Interviewer: The starting design is a nanobody against the glutamine amidotransferase domain of GMP synthase from Chlamydia caviae.

Target: NILILDFGSQYTNVLAKKIRLLSVFCEVLTWNTPLEKILQISPSGLIFSGGPHSVYQENSPKVDKEIYNSNIPILGVCYGMQLIARDFGSEVQGGKSEFGYTPIVFYPSELFKGLVDQDAFHTEIRMSHCDSVVIPPKDFFVIASSQHCPIAAIECPEKKLFGLQFHPEVSDSQAVGDKILSNFVKHICQASET

Starting design: EVQLVESGGGLVQTGGSLRLSCTASGSISTFIVVGWYRQVPGTQYELVAGILDKGILVYEDSVKGRFTISRDNAKNTLYLQMNSLKPEDTGMYYCAGVSRRLGSSSWGQGTQVTVSS

Computed backbone of the complex, before any changes:
Amino acid sequence: NILILDFGSQYTNVLAKKIRLLSVFCEVLTWNTPLEKILQISPSGLIFSGGPHSVYQENSPKVDKEIYNSNIPILGVCYGMQLIARDFGSEVQGGKSEFGYTPIVFYPSELFKGLVDQDAFHTEIRMSHCDSVVIPPKDFFVIASSQHCPIAAIECPEKKLFGLQFHPEVSDSQAVGDKILSNFVKHICQASET
Amino acid sequence: EVQLVESGGGLVQTGGSLRLSCTASGSISTFIVVGWYRQVPGTQYELVAGILDKGILVYEDSVKGRFTISRDNAKNTLYLQMNSLKPEDTGMYYCAGVSRRLGSSSWGQGTQVTVSS
């Protein structure tokens, strides 16, 4: 099963629906669910949703950092990516939005297997968020770059940690986003069909 | 480990020009993104101009038409030509490069640009 931790995204229900369309059980819990409960559920993978907060705001939603040592694959989306990056020592900033279709490059990576085979894949994708990762976390790879967001996706394959600075669940990126979600759920998490 | 060192900042009058240079200790062509950020102390960093993969140029809206980013790979140098400067362009300007390998990135120490009215 896949567990979504909801950090307040307006798209959380769409994300859950997309996962269920892959014939995988998907449960949504609040971001402050205790780590011990998450470990008791023992999900095949975790998704950290987006949200309206900045990771550097006082009392911003957080996770217990021991989750990163659980061997459960984690995909962070927007706020969720920024949280992972900050937890691994990155600098994250807000301030300006990237709107509309923008050039983006996807690089060969575990998360983009089947989307990017040998060489970089260039396309346009709709982006609509304010915060960006300014300095990538050590031991992560940058796997996508967009016009206004040089670090648009990251991965640490050894820890099975992944981040996207765009919403794979929204319709404007559906062909690309659906492939990414399928790869995370089926290949990386190896989640059982229901 | 590519080190980045900025130069060319200074005090200039409104309407004036400056050319910032960023010299790298190694090849700047290994970065997937290179660019210039600026910051007024106590505020957030702002991407001013960047060069993405395949030479795609990106500019912050307020500098379009006034600033030009370029690079000279043979000299391992990134440039920012800043024309028609305004007081709101005042800030510390940093050269930055993002590398795909090992998640490394580099930032310079910054060069101050001050535009007097």

How does it sit?

Designer: The model cannot place it reliably. All structures and binding outcomes here are computed, not measured. Numbering runs sequentially along each chain, without an antibody scheme.

Interviewer: What does Val98Ile do in the binder's CDR3?

Designer: Val98 has no dependable contacts to compare. The variant ranks better and becomes the running best. Ile98 rests against the target's Pro150 and Ile151, so its extra carbon probably helps it reach a nonpolar patch.

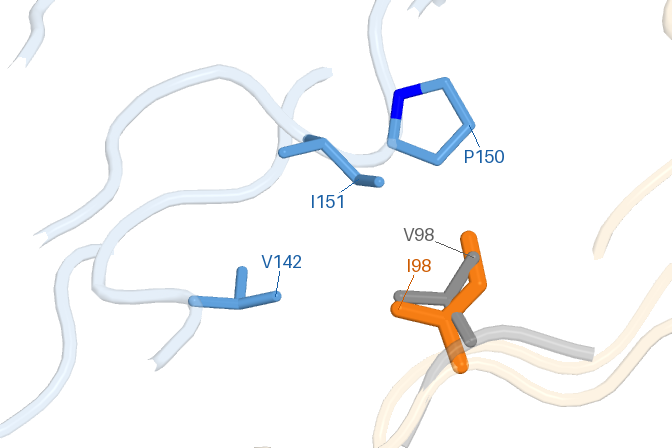
Val98Ile, with the old side chain gray, the new one orange, and target residues Val142, Pro150 and Ile151 blue. Dashes in these pictures mark polar contacts in a single prediction; the description keeps to bonds found in a majority of the models.

Interviewer: And Ile98Asp, at that same patch?

Designer: It is predicted to be very damaging, so isoleucine stays. The binder no longer has a clear placement, plausibly because burying a carboxylate among nonpolar groups is costly.

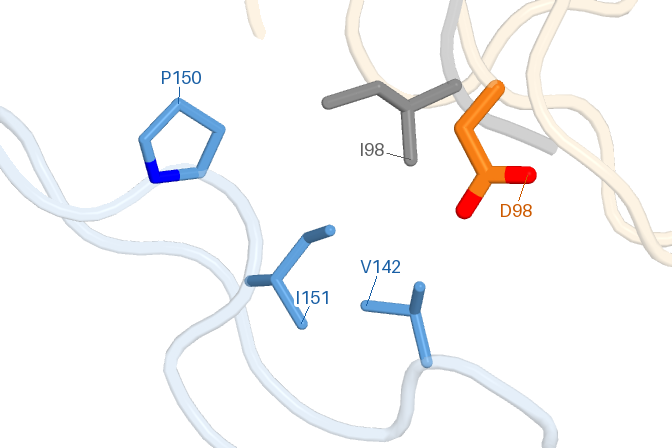
Ile98Asp laid onto the earlier pose, with target Val142, Pro150 and Ile151.

Interviewer: What about Leu52Ile in CDR2?

Designer: Leu52 grazes the target's Ser145, Ser146 and Gln147. This edit is predicted to be advantageous and is carried forward. Ile52 keeps those light contacts and also brushes target Tyr107, while binder Lys54 leaves target His122. Branching nearer the backbone may fit better, though such faint contacts explain little.

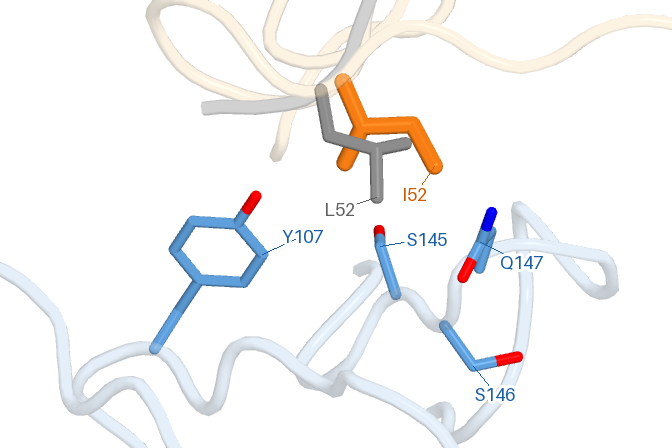
Leu52Ile with target Tyr107, Ser145, Ser146 and Gln147.

Interviewer: How does Asp53Asn fare next door?

Designer: Asp53 lies against the target's Val105 and His122, hydrogen-bonding to the histidine. The variant ranks about the same, and aspartate stays. Asn53 moves to target Tyr107. Binder Ile52 gains target Val105, binder Tyr59 gains a backbone hydrogen bond to target Gln147, and framework contacts shift. These gains may offset the lost bond.

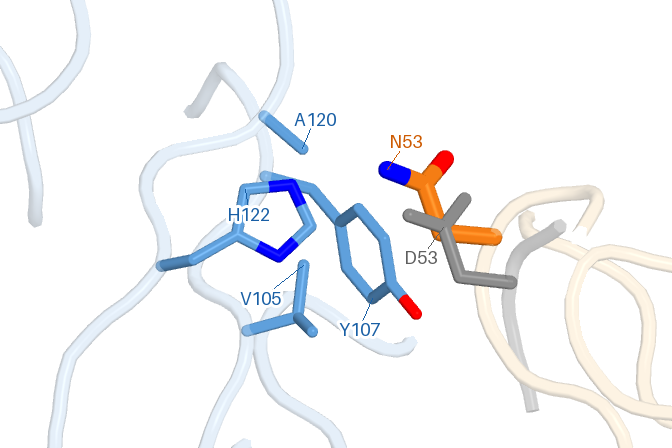
Asp53Asn with target Val105, Tyr107, Ala120 and His122.

Interviewer: What happens with Arg101Leu in CDR3?

Designer: Arg101 leans on the target's Phe141. With leucine, the design is far less likely to bind, by the model. Leu101 only skims that ring, and the losses elsewhere include the backbone bond from binder Gly103 to target Lys138. Arginine may help seat the whole loop.

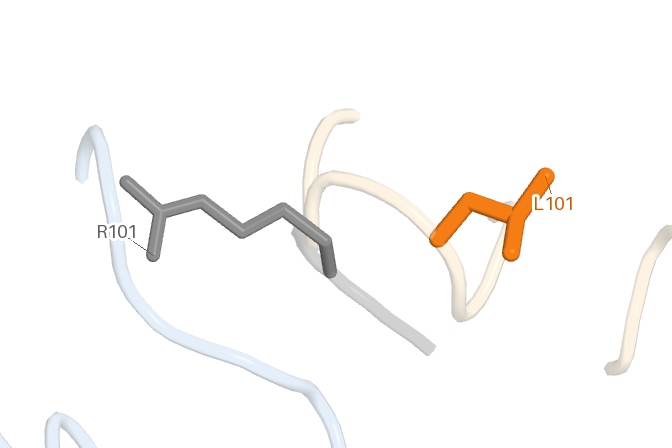
Arg101Leu, with the old binder laid onto the new pose and no target residue close enough to draw.

Interviewer: And Gly103Lys?

Designer: Gly103 makes that backbone-to-backbone hydrogen bond with target Lys138. Lysine ranks far worse. It makes only glancing contact with target Lys138 and Asp139, and the bond disappears, as does the one between binder Leu102 and target Phe140. A side chain here probably disturbs the close pairing of the backbones.

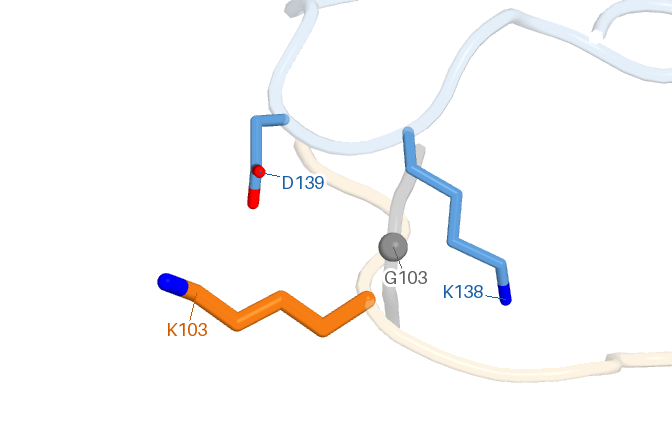
Gly103Lys with target Lys138 and Asp139.

Interviewer: What does Ile32Phe do in CDR1?

Designer: Ile32 sits against the target's Tyr107 and Val142. The edit is predicted to be severely damaging. No reliable pose emerges, which suggests the ring is too bulky for this space.

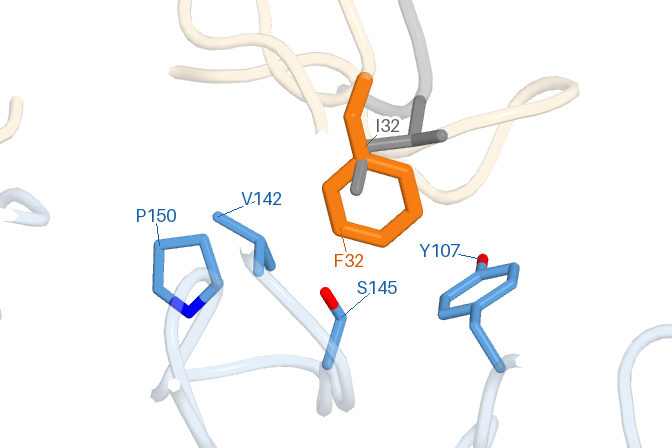
Ile32Phe with target Tyr107, Val142, Ser145 and Pro150.

Interviewer: Back in CDR3, how about Ile98Gln?

Designer: In the running best, Ile98 contacts target Ile151. Glutamine ranks worse. The binder adopts a different pose, with Gln98 against target Phe141 and hydrogen-bonded to the backbone of target Val142. The amide seems to favor a polar partner over the nonpolar patch.

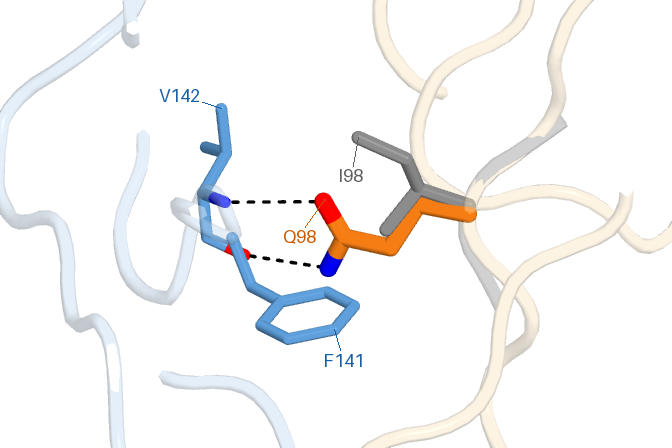
Ile98Gln, with the old binder laid onto the new pose, beside target Phe141 and Val142.

Interviewer: And Arg100Met?

Designer: Arg100 lies along target Tyr107, hydrogen-bonds to the backbones of target Pro108 and Val142, and pairs its own backbone with Val142. By the model, methionine makes the design much less likely to bind. It keeps the Tyr107 contact but none of those bonds, and binder Leu102 loses target Pro136 and Pro137. Methionine can mimic arginine's greasy stem, but apparently the hydrogen-donating tip matters too.

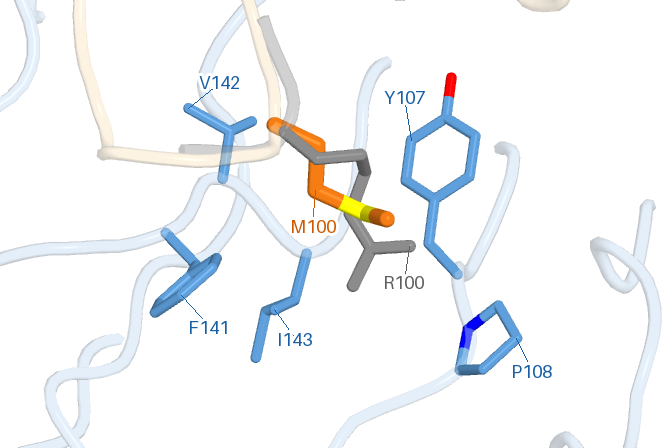
Arg100Met with target Tyr107, Pro108, Phe141, Val142 and Ile143.

Interviewer: What about Gly103Tyr?

Designer: This replaces the glycine bonded to target Lys138 with an aromatic residue, and it ranks far worse. Tyr103 just brushes target Asp139, the backbone bond is gone, and binder Leu102 stops packing against target Phe140 and Phe141. Two quite different side chains now disrupt this spot, suggesting it needs glycine's small size or flexibility.

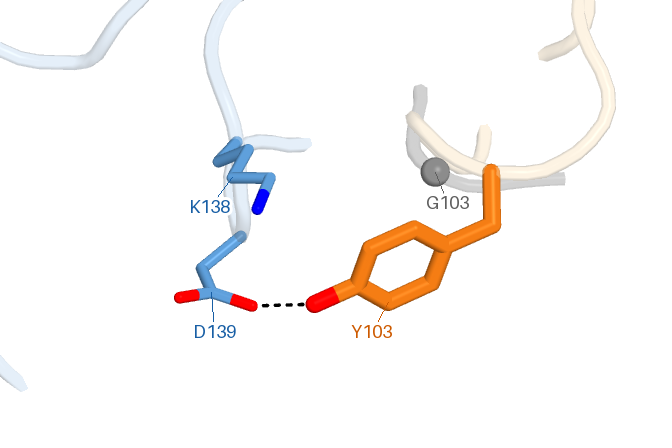
Gly103Tyr with target Lys138 and Asp139.

Interviewer: How does Ile32Val compare with the running best?

Designer: It trims one carbon from the side chain touching target Tyr107 and Val142. The variant ranks far better and becomes the running best. Val32 keeps only Tyr107, while binder Ile52 gains target Val105 and binder Val33 loses target Pro150. A smaller residue may let the neighboring CDR2 settle closer, which fits the phenylalanine result, though the contacts don't explain so large a gain.

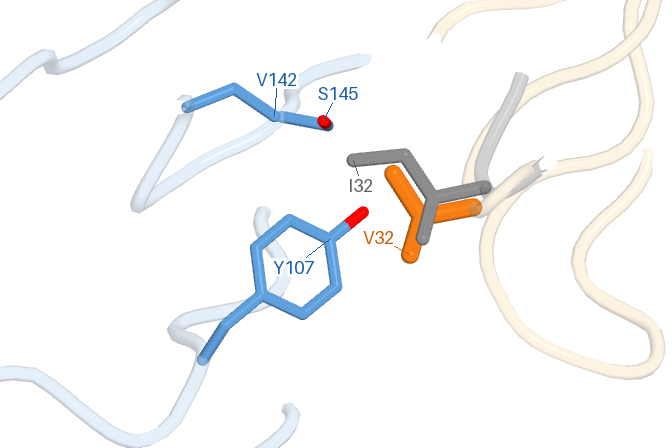
Ile32Val with target Tyr107, Val142 and Ser145.

Interviewer: And Ile28Leu, in the same loop?

Designer: Ile28 has no lasting contact with the target. The edit is predicted to be tolerated, with little change, and is not kept. Leucine finds no steady partner either, so the position probably lies outside the interface.

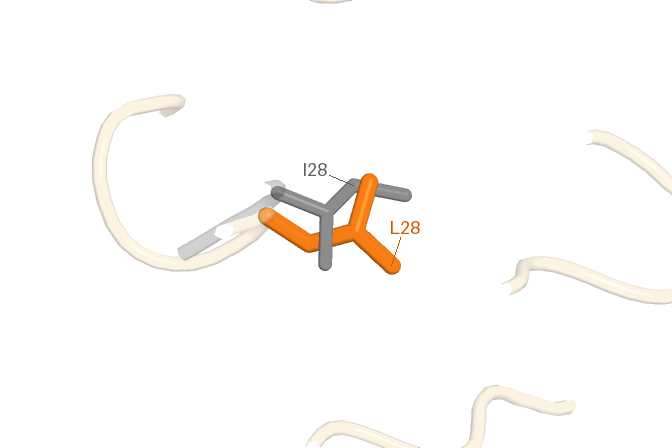
Ile28Leu, with no target residue close enough to draw.

Interviewer: What does Gly55Arg do in CDR2?

Designer: Gly55 makes no consistent target contact. The ranking is essentially unchanged, so glycine stays. Arg55 touches and hydrogen-bonds to target His122, but the cost of ordering a long, well-hydrated side chain may cancel the benefit.

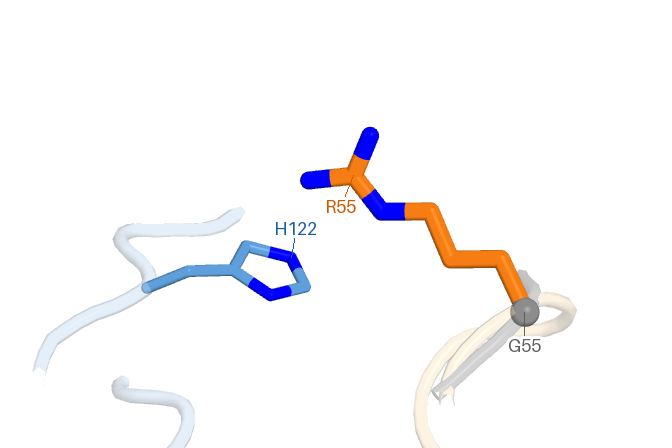
Gly55Arg with target His122.

Interviewer: How about Arg101Lys?

Designer: It keeps the positive charge on the residue resting against target Phe141. The edit is predicted to be highly damaging. Lys101 still meets the ring, but distant contacts rearrange. Binder Val32 and Val33 gain target Val142 and Pro150, while binder Ile52, Ile56 and Glu60 lose target Val105, His122 and Lys96, respectively. Taken with leucine, this suggests that neither charge nor greasiness replaces arginine's flat guanidinium group, although the local contacts don't show why.

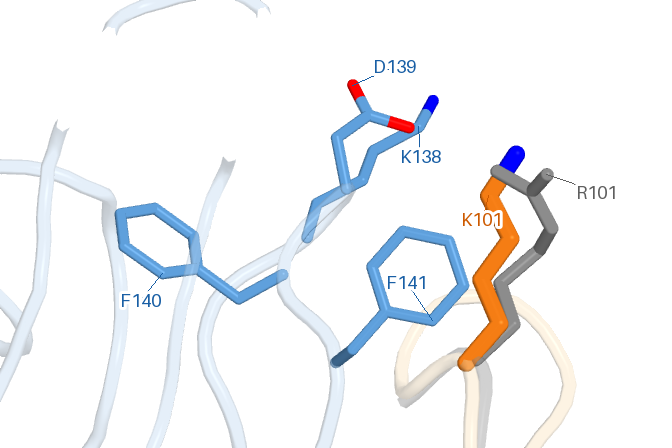
Arg101Lys with target Lys138, Asp139, Phe140 and Phe141.

Interviewer: And Asp53Leu?

Designer: Asp53 still touches target Val105 and hydrogen-bonds to target His122. Leucine ranks far worse, and the model can no longer settle on a pose. Since similarly sized asparagine is tolerated without that bond, polarity probably matters more here than charge or the bond itself.

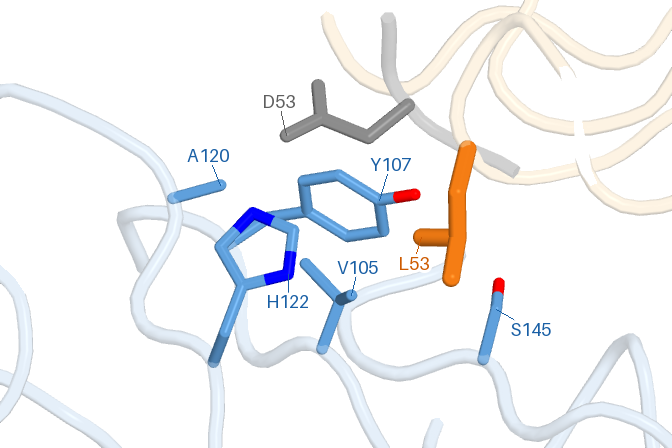
Asp53Leu with target Val105, Tyr107, Ala120, His122 and Ser145.

Interviewer: Which design is best overall?

Designer: The one carrying Val98Ile, Leu52Ile and Ile32Val. It ranks far better than the start, and its interface is predicted with confidence.

Final design: EVQLVESGGGLVQTGGSLRLSCTASGSISTFVVVGWYRQVPGTQYELVAGIIDKGILVYEDSVKGRFTISRDNAKNTLYLQMNSLKPEDTGMYYCAGISRRLGSSSWGQGTQVTVSS

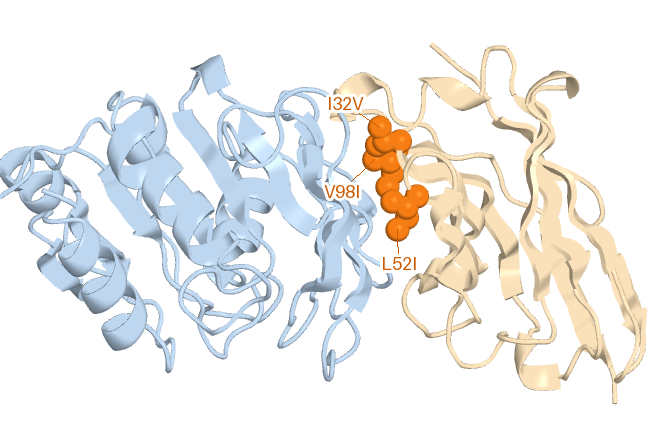
The final complex, with the target pale blue, the binder pale orange, and side chains that differ from the start as orange spheres.

Interviewer: So what does this target want from a binder?

Designer: The predictions favor a CDR3 that pairs with the target's backbone at Lys138, Phe140 and Val142, through binder Gly103, Leu102 and Arg100. They favor arginine at both 100 and 101, and nonpolar isoleucine at 98, against target Val142 and Ile151. Elsewhere on the binder, they prefer compact valine at 32 beside target Tyr107, isoleucine at 52, and a small polar residue at 53.

Binder Leu102 also fills a broad hydrophobic patch, and the framework contributes Gln44, Tyr45, Leu47 and a salt bridge from Glu60 to target Lys96, though no variant tests these positions.

The predictions argue against polar side chains at binder position 98, bulk at 32 or 103, and a greasy residue at 53. They also argue against replacing either arginine, even with lysine at 101.